The target is a colicin immunity protein from an unclassified Pseudomonas, possibly a single domain of it.

Target sequence: MKVIKLMPDYQCFPLWSLSPDSIGNVDPEELPISQELKADLISWALKYDDTLDEEYPPDSGFSSEEDEAGFNKEGEHLFERLKAELKGYVVVLK

Starting nanobody, numbered sequentially along the chain rather than by an antibody scheme: EVQLVESGGGVVQPGGSLRLSCVASRIPVSLNRMAWYRQTPGNQRDWLATIYILGGTSYADSVKGRFTVSRDNAKNTVYLQMNSLRPEDTALYYCRDDGNDYWGQGTLVTVSS

Predicted starting complex, target first:
């Protein structure tokens, strides 16, 4: 069973394989999804990276609750799009 | 449960070197953003270095050029190589899984002549 998790982290792809034989960070280019969705996933990851303070990572974060809520809502939309395009996968948020 | 166990601390003279190790269990260090912090009595923990999932690194200004963070994925271990040590580097050193907020117990480094 193929399992993909949508989760942002700094300076990496927001997709993670939880399949026992291939656990790891997954480049969207490796998935059978539209170019549009691949691009939107990368754009979302870059928005998360914009919250990283590379000079002092402990100060990282969204500048407002509104920006964080918007980011999370975009993530929910990406999650639904990913479920629709990735037939044969279990897609999770956690 | 996740455990992070630091080791390699000790007493060293100014100008000396130490390599700290952080062995992780139940999490792969290659899939988690890992960091080193240190703490002196009465103060908050100070960030020192981060190693990101795809291998990039960040360093505090106070340790740039002297400290290097790295990892060995086969041993599930994160390292902190500390060179040109100074008395002000004396502290309890912690490994942290930043994304999940797990901390080790710390390993003591004393820089003294």
């Amino acid at each position: 069973m193929k399992v993909i998790k949508l989760m942002p982290d700094y300076q990496c792809f927001p997709l993670w394989s939880l399949s026992p034989d291939s656990i790891g960070n997954v480049d969207p280019e490796e998935l059978p999804i539209s170019q549009e969705l691949k691009a939107d996933l990368i754009s979302w990851a870059l928005k998360y990276d914009d919250t990283l303070d590379e000079e002092y990572p402990p100060d990282s974060g969204f500048s407002s609750e509104e920006d964080e809520a918007g980011f999370n809502k975009e993530g929910e939309h990406l999650f639904e799009r990913l479920k629709a395009e990735l037939k044969g996968y279990v897609v999770v948020l956690k | 449960e996740v455990q992070l166990v630091e080791s390699g601390g000790g007493v060293v003279q100014p100008g000396g070197s130490l390599r700290l190790s952080c062995v992780a269990s139940r999490i792969p260090v290659s899939l988690n953003r890992m960091a080193w912090y240190r703490q002196t009595p009465g103060n908050q923990r100070d960030w020192l270095a981060t190693i990101y999932i795809l291998g990039g690194t960040s360093y505090a200004d106070s340790v740039k050029g002297r400290f290097t963070v790295s990892r060995d994925n086969a041993k599930n271990t994160v390292y902190l190589q500390m060179n040109s040590l100074r008395p002000e580097d004396t502290a309890l050193y912690y490994c942290r899984d930043d994304g999940n907020d797990y901390w080790g117990q710390g390993t003591l480094v004393t820089v003294s002549s």

All structures and binding changes here are predictions of a computational model, not experimental observations.

The first variant is R33L, in the binder's CDR1, and its predicted affinity falls far below that of the starting design. Arg33 forms a salt bridge with the target's Asp9 and lies against the neighboring Tyr10, both in a loop. Leucine offers hydrocarbon surface but no charge to pair with the aspartate, and the variant has no reliable modelled binding position.

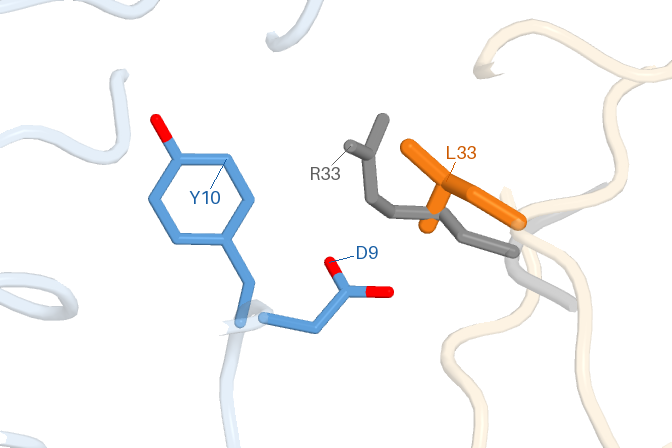
R33L beside the target's Asp9 and Tyr10, with the old side chain in gray, the new one in orange and target residues in blue. Each close-up shows one of several predicted models, with close polar atoms joined by dashes; only those that persist from model to model count as bonds in the text.

Summary for R33I: a large predicted setback. Isoleucine is also uncharged, and branches closer to the backbone than leucine. Again no dependable complex emerges, which suggests that hydrophobic bulk cannot replace arginine's pairing with the target's Asp9.

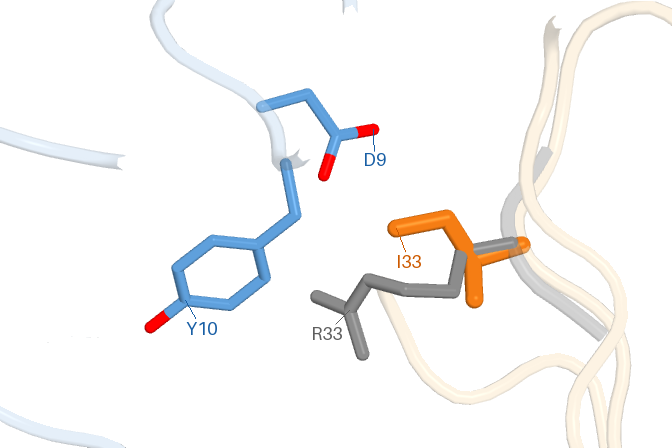
R33I with the target's Asp9 and Tyr10.

Provided S30V/I53V is present, the binder's hold on the target is expected to tighten. In CDR1, Ser30 has no lasting contact, whereas Val30 grazes the target's Trp16 and Ile23. In CDR2, Ile53 rests on the target's Cys12, Trp16 and Asn25, and the smaller Val53 keeps Cys12 and Trp16. Both valines suit this largely nonpolar patch, though their contributions cannot be separated. This variant becomes the best design so far.

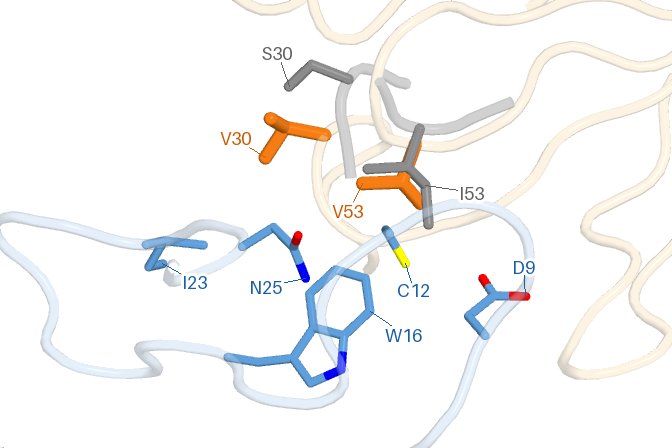
S30V/I53V with the target's Cys12, Trp16, Ile23 and Asn25.

With R33K/V53Q, the binder is predicted to grip the target far worse. Lysine replaces the arginine paired with the target's Asp9, while polar glutamine replaces the valine lying on Cys12 and Trp16. The model cannot place this binder with confidence, and this variant alone does not show which edit is responsible.

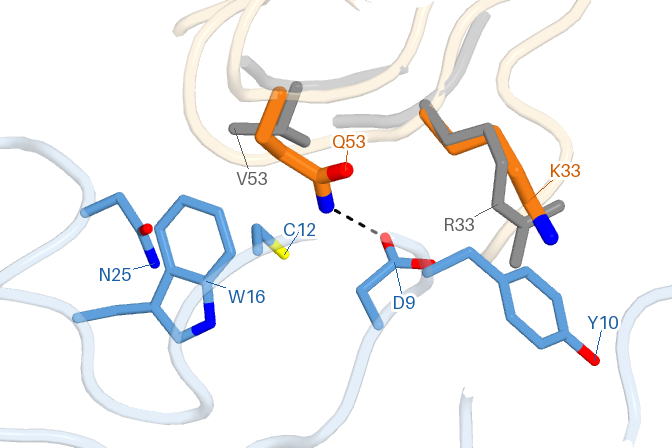
R33K/V53Q with the target's Asp9, Tyr10, Cys12 and Trp16.

The predicted affinity conferred by R33K alone trails that of the best design so far by a wide margin. The binding position is again uncertain, so this edit suffices to explain the previous result, leaving V53Q untested on its own. Lysine keeps the positive charge but lacks arginine's flat guanidinium group, which can donate several hydrogen bonds. The target's Asp9 and Tyr10 appear to need that shape as well as the charge.

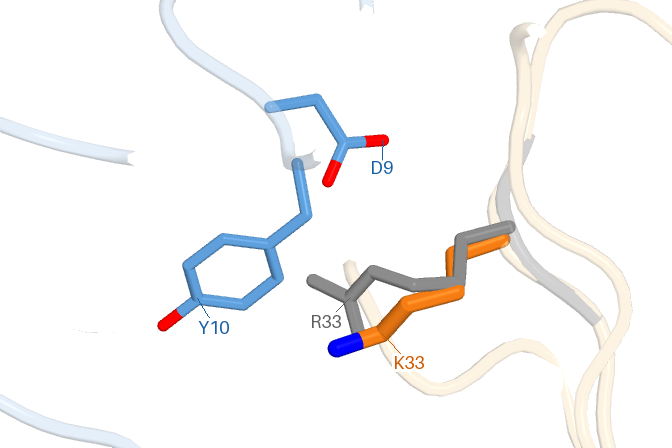
R33K, laid onto the earlier design's pose, with the target's Asp9 and Tyr10.

Summary for S58H: a predicted improvement. Ser58, in CDR2, hydrogen-bonds to the backbone of the target's Glu54 and touches Pro57. Histidine gives up the hydrogen bond but lies against both residues. Its ring probably covers this surface more fully than a small hydroxyl can. S58H is carried forward.

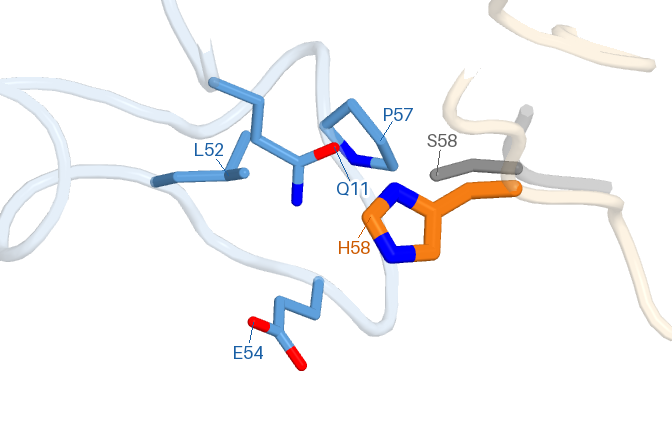
S58H with the target's Glu54 and Pro57.

Provided G99T is present, the binder's hold on the target is expected to stay about the same. Gly99, in CDR3, makes no consistent contact, and threonine only brushes the target's Asp9. Elsewhere, the binder's Val53 loses a contact with the target's Asn25 that it makes in the model of the best design so far. These marginal shifts seem to matter little, and glycine stays.

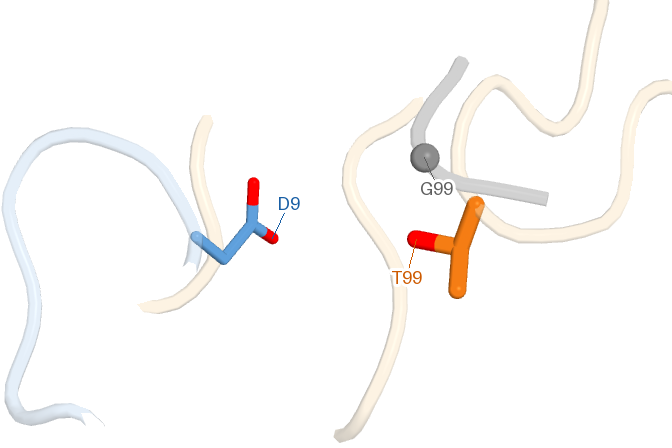
G99T near the target's Asp9.

With R33N, the binder grips the target far worse in the prediction. The short, neutral asparagine hydrogen-bonds to the backbone of the target's Tyr10, but the salt bridge with Asp9 is gone. The rest of the interface shifts too. The binder's Leu31 and Leu54 gain backbone-to-backbone hydrogen bonds with the target's Asn25 and Gln11, respectively, and Leu54 also settles against Gln11. Meanwhile, the binder's Tyr52 leaves the target's Leu52, and Val53 leaves Trp16. The new bonds apparently cannot make up for the lost ion pair and nonpolar contacts.

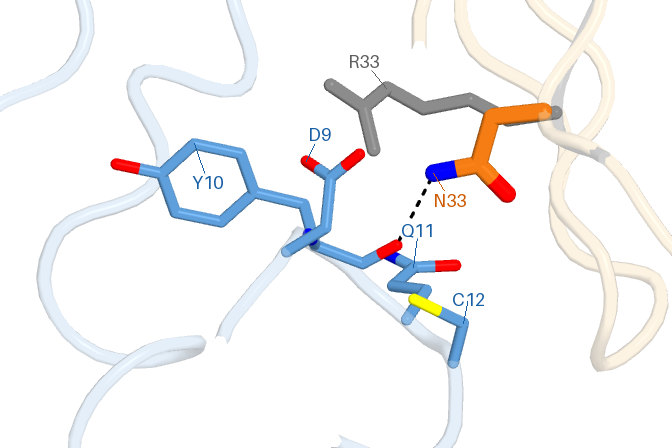
R33N with the target's Asp9, Tyr10, Gln11 and Cys12, the old binder laid onto the new pose.

The computed affinity conferred by T50L/G56H is far below that of the best design so far. Both positions are in CDR2, where Thr50 just reaches the target's Pro57 and Gly56 just reaches Gln11. The variant yields no trustworthy complex, and losing such light contacts does not explain that. Larger side chains may crowd the interface, or the loop may need glycine's flexibility, but neither edit is tested alone.

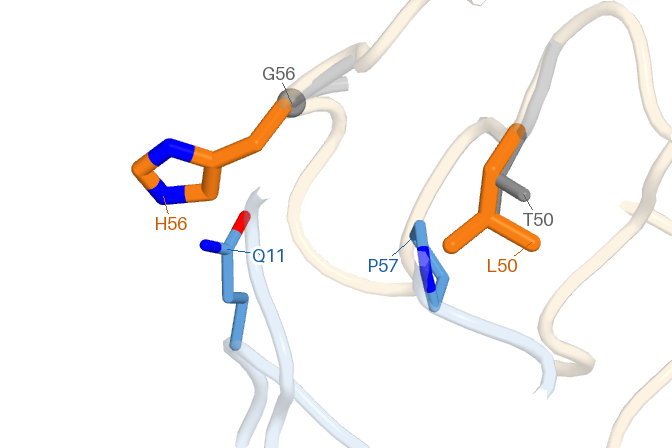
T50L/G56H, laid onto the earlier design's pose, with the target's Gln11 and Pro57.

Summary for Y52S/L54N: a major setback in predicted binding. In CDR2, Tyr52 spans the target's Tyr10, Gln11 and Leu52, while Leu54 sits against Cys12 and Phe13. Serine removes the aromatic ring, and asparagine puts a polar amide where leucine meets nonpolar side chains. The model finds no convincing arrangement, plausibly because so much hydrophobic surface disappears at once.

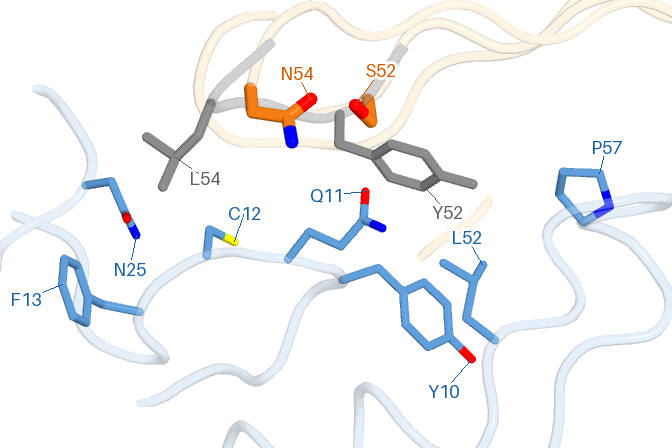
Y52S/L54N with the target's Tyr10, Gln11, Cys12, Phe13 and Leu52.

Provided R33T/V53I is present, the binder's hold is expected to loosen sharply. No reliable binding position is found. V53I restores the starting residue, which fits against the target's Cys12, Trp16 and Asn25 in the original design. The likelier cause is therefore Thr33, which is short and has no charge to offer the target's Asp9.

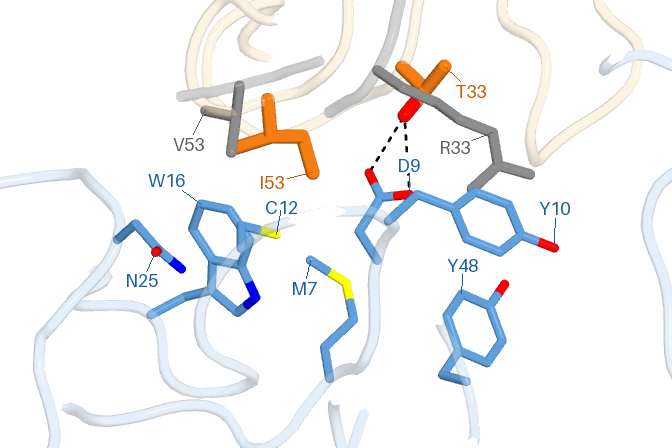
R33T/V53I with the target's Asp9, Tyr10, Cys12, Trp16 and Asn25.

With N32T/Y52V, the binder is predicted to grip the target worse. Asn32, in CDR1, lightly touches the target's Asp9 and Trp16, while threonine makes no steady contact. Val52 only skims the target's Tyr10 and Gln11 and no longer reaches Leu52. The binder's His58 gains a hydrogen bond to Gln11, apparently too little to compensate. As with Y52S/L54N, the result fits a need for a large side chain at binder position 52, though the second edit prevents a firm conclusion.

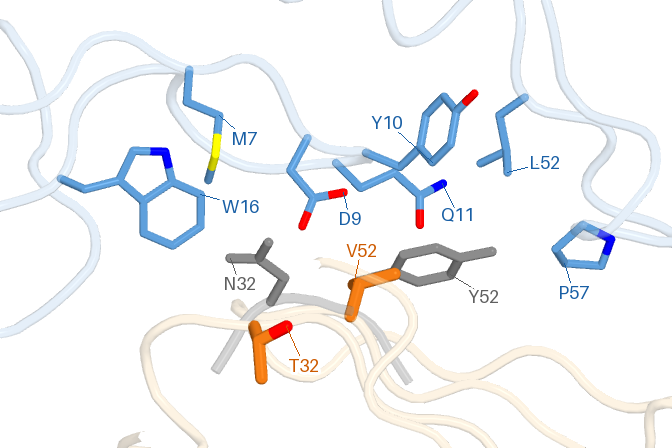
N32T/Y52V with the target's Asp9, Tyr10, Gln11, Trp16 and Leu52.

The predicted affinity conferred by H58R falls well short of that of the best design so far, a large loss. Arginine stays against the target's Glu54 and adds a salt bridge with it, but gives up histidine's contact with Pro57. The binder's Leu54 also comes away from the target's Phe13. A compact ring may fit here better than a long, flexible chain, and an added salt bridge need not repay disturbed packing.

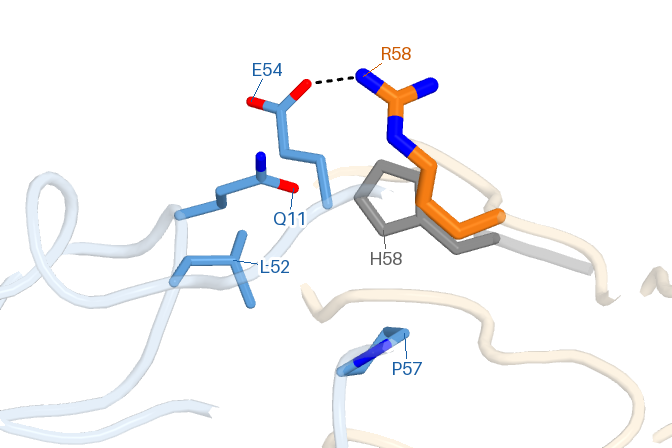
H58R with the target's Glu54 and Pro57.

Summary for L31V: a neutral change in the prediction. In this comparison, both leucine and valine at this CDR1 position make only glancing contact with the target's Trp16. The site seems to accept either aliphatic side chain, and Leu31 is kept.

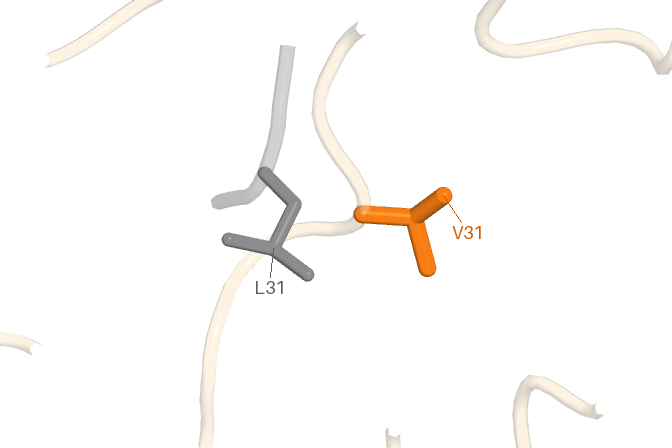
L31V, with no target residue close enough to be drawn.

Provided R33F/L54G is present, the binder's hold is expected to loosen greatly. Phenylalanine cannot reproduce the salt bridge with the target's Asp9, and glycine removes the side chain that covers Cys12 and Phe13. The complex is not modelled with confidence. Since other replacements of Arg33 do comparable harm alone, this says little about binder position 54.

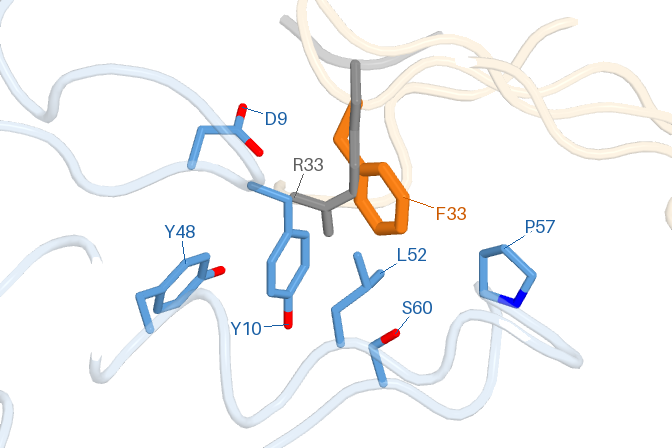
R33F with the target's Asp9, Tyr10, Tyr48 and Leu52.

With V29I, the binder is predicted to grip the target better. Val29, in CDR1, grazes the target's Ile23, while Ile29 has no persistent target contact, so the contacts do not explain the gain. The extra carbon might help support the loop from within the binder, but that is conjecture. V29I is carried forward.

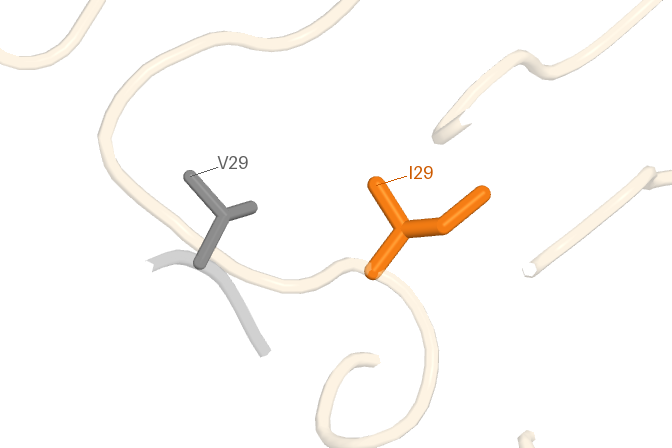
V29I, with the old binder laid onto the new pose and no target residue close enough to be drawn.

The predicted affinity conferred by R33M lags far behind that of the best design so far. Methionine still lies against the target's Tyr10, and its backbone hydrogen-bonds to Asp9, but there is no salt bridge. The binder's Val30 gains contact with the target's Trp16, while Leu31 loses Trp16, Ile23 and Gly24. A long, neutral side chain thus seems able to mimic arginine's contact with the tyrosine without holding CDR1 in the same place.

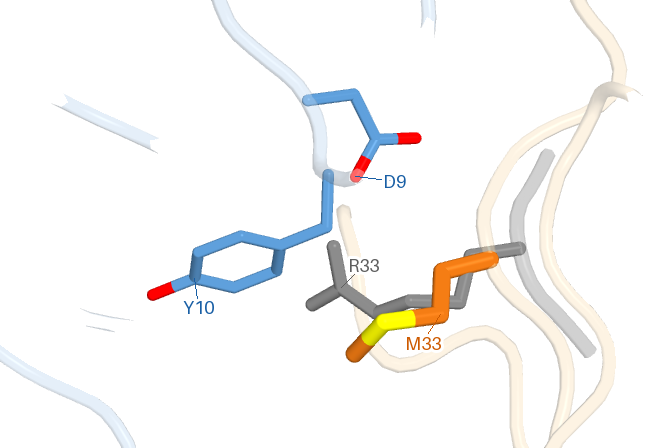
R33M with the target's Asp9 and Tyr10.

The overall best design carries V29I/S30V/I53V/S58H. Its predicted binding is far better than that of the start, and its interface is modelled with confidence.

Final sequence: EVQLVESGGGVVQPGGSLRLSCVASRIPIVLNRMAWYRQTPGNQRDWLATIYVLGGTHYADSVKGRFTVSRDNAKNTVYLQMNSLRPEDTALYYCRDDGNDYWGQGTLVTVSS

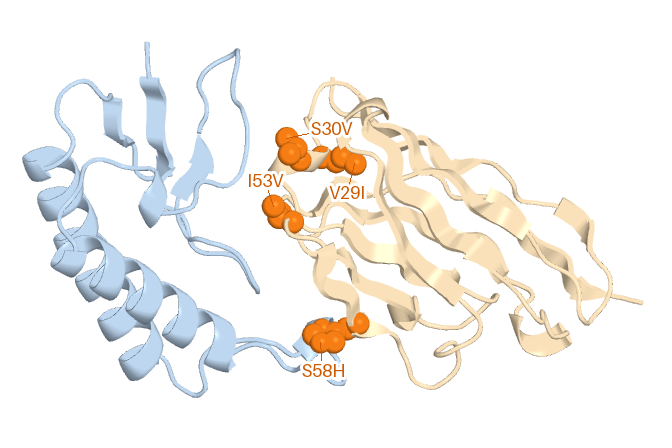
The final complex, with the target in pale blue, the binder in pale orange and the side chains that differ from the start as orange spheres.

Above all, the predictions favor arginine at binder position 33, paired with the target's Asp9 and resting on Tyr10. Every replacement tried fares far worse, even lysine. Around this anchor they favor aliphatic side chains on the target's nonpolar surface. In the final model, the binder's Val30 meets Ile23, Leu31 covers Trp16, Ile23 and Gly24, Val53 meets Trp16 and Asn25, and Leu54 lies against Cys12, Phe13 and Asn25. Valine serves about as well as leucine at position 31, and isoleucine is preferred to valine at position 29 for reasons the contacts do not reveal.

Ring-bearing side chains complete the predicted interface. The binder's Tyr52 spans the target's Tyr10, Gln11 and Leu52, and framework residue Trp47, which is never varied, covers Tyr56, Pro57 and Pro58. At binder position 58, beside the target's Glu54, histidine is favored over serine and arginine, although its Pro57 contact is absent from the final model.

The predictions argue most clearly against replacing Arg33 or putting arginine at position 58. More tentatively, because the evidence comes from paired edits, they argue against shrinking Tyr52, stripping the nonpolar side chain from position 54, or enlarging positions 50 and 56 together.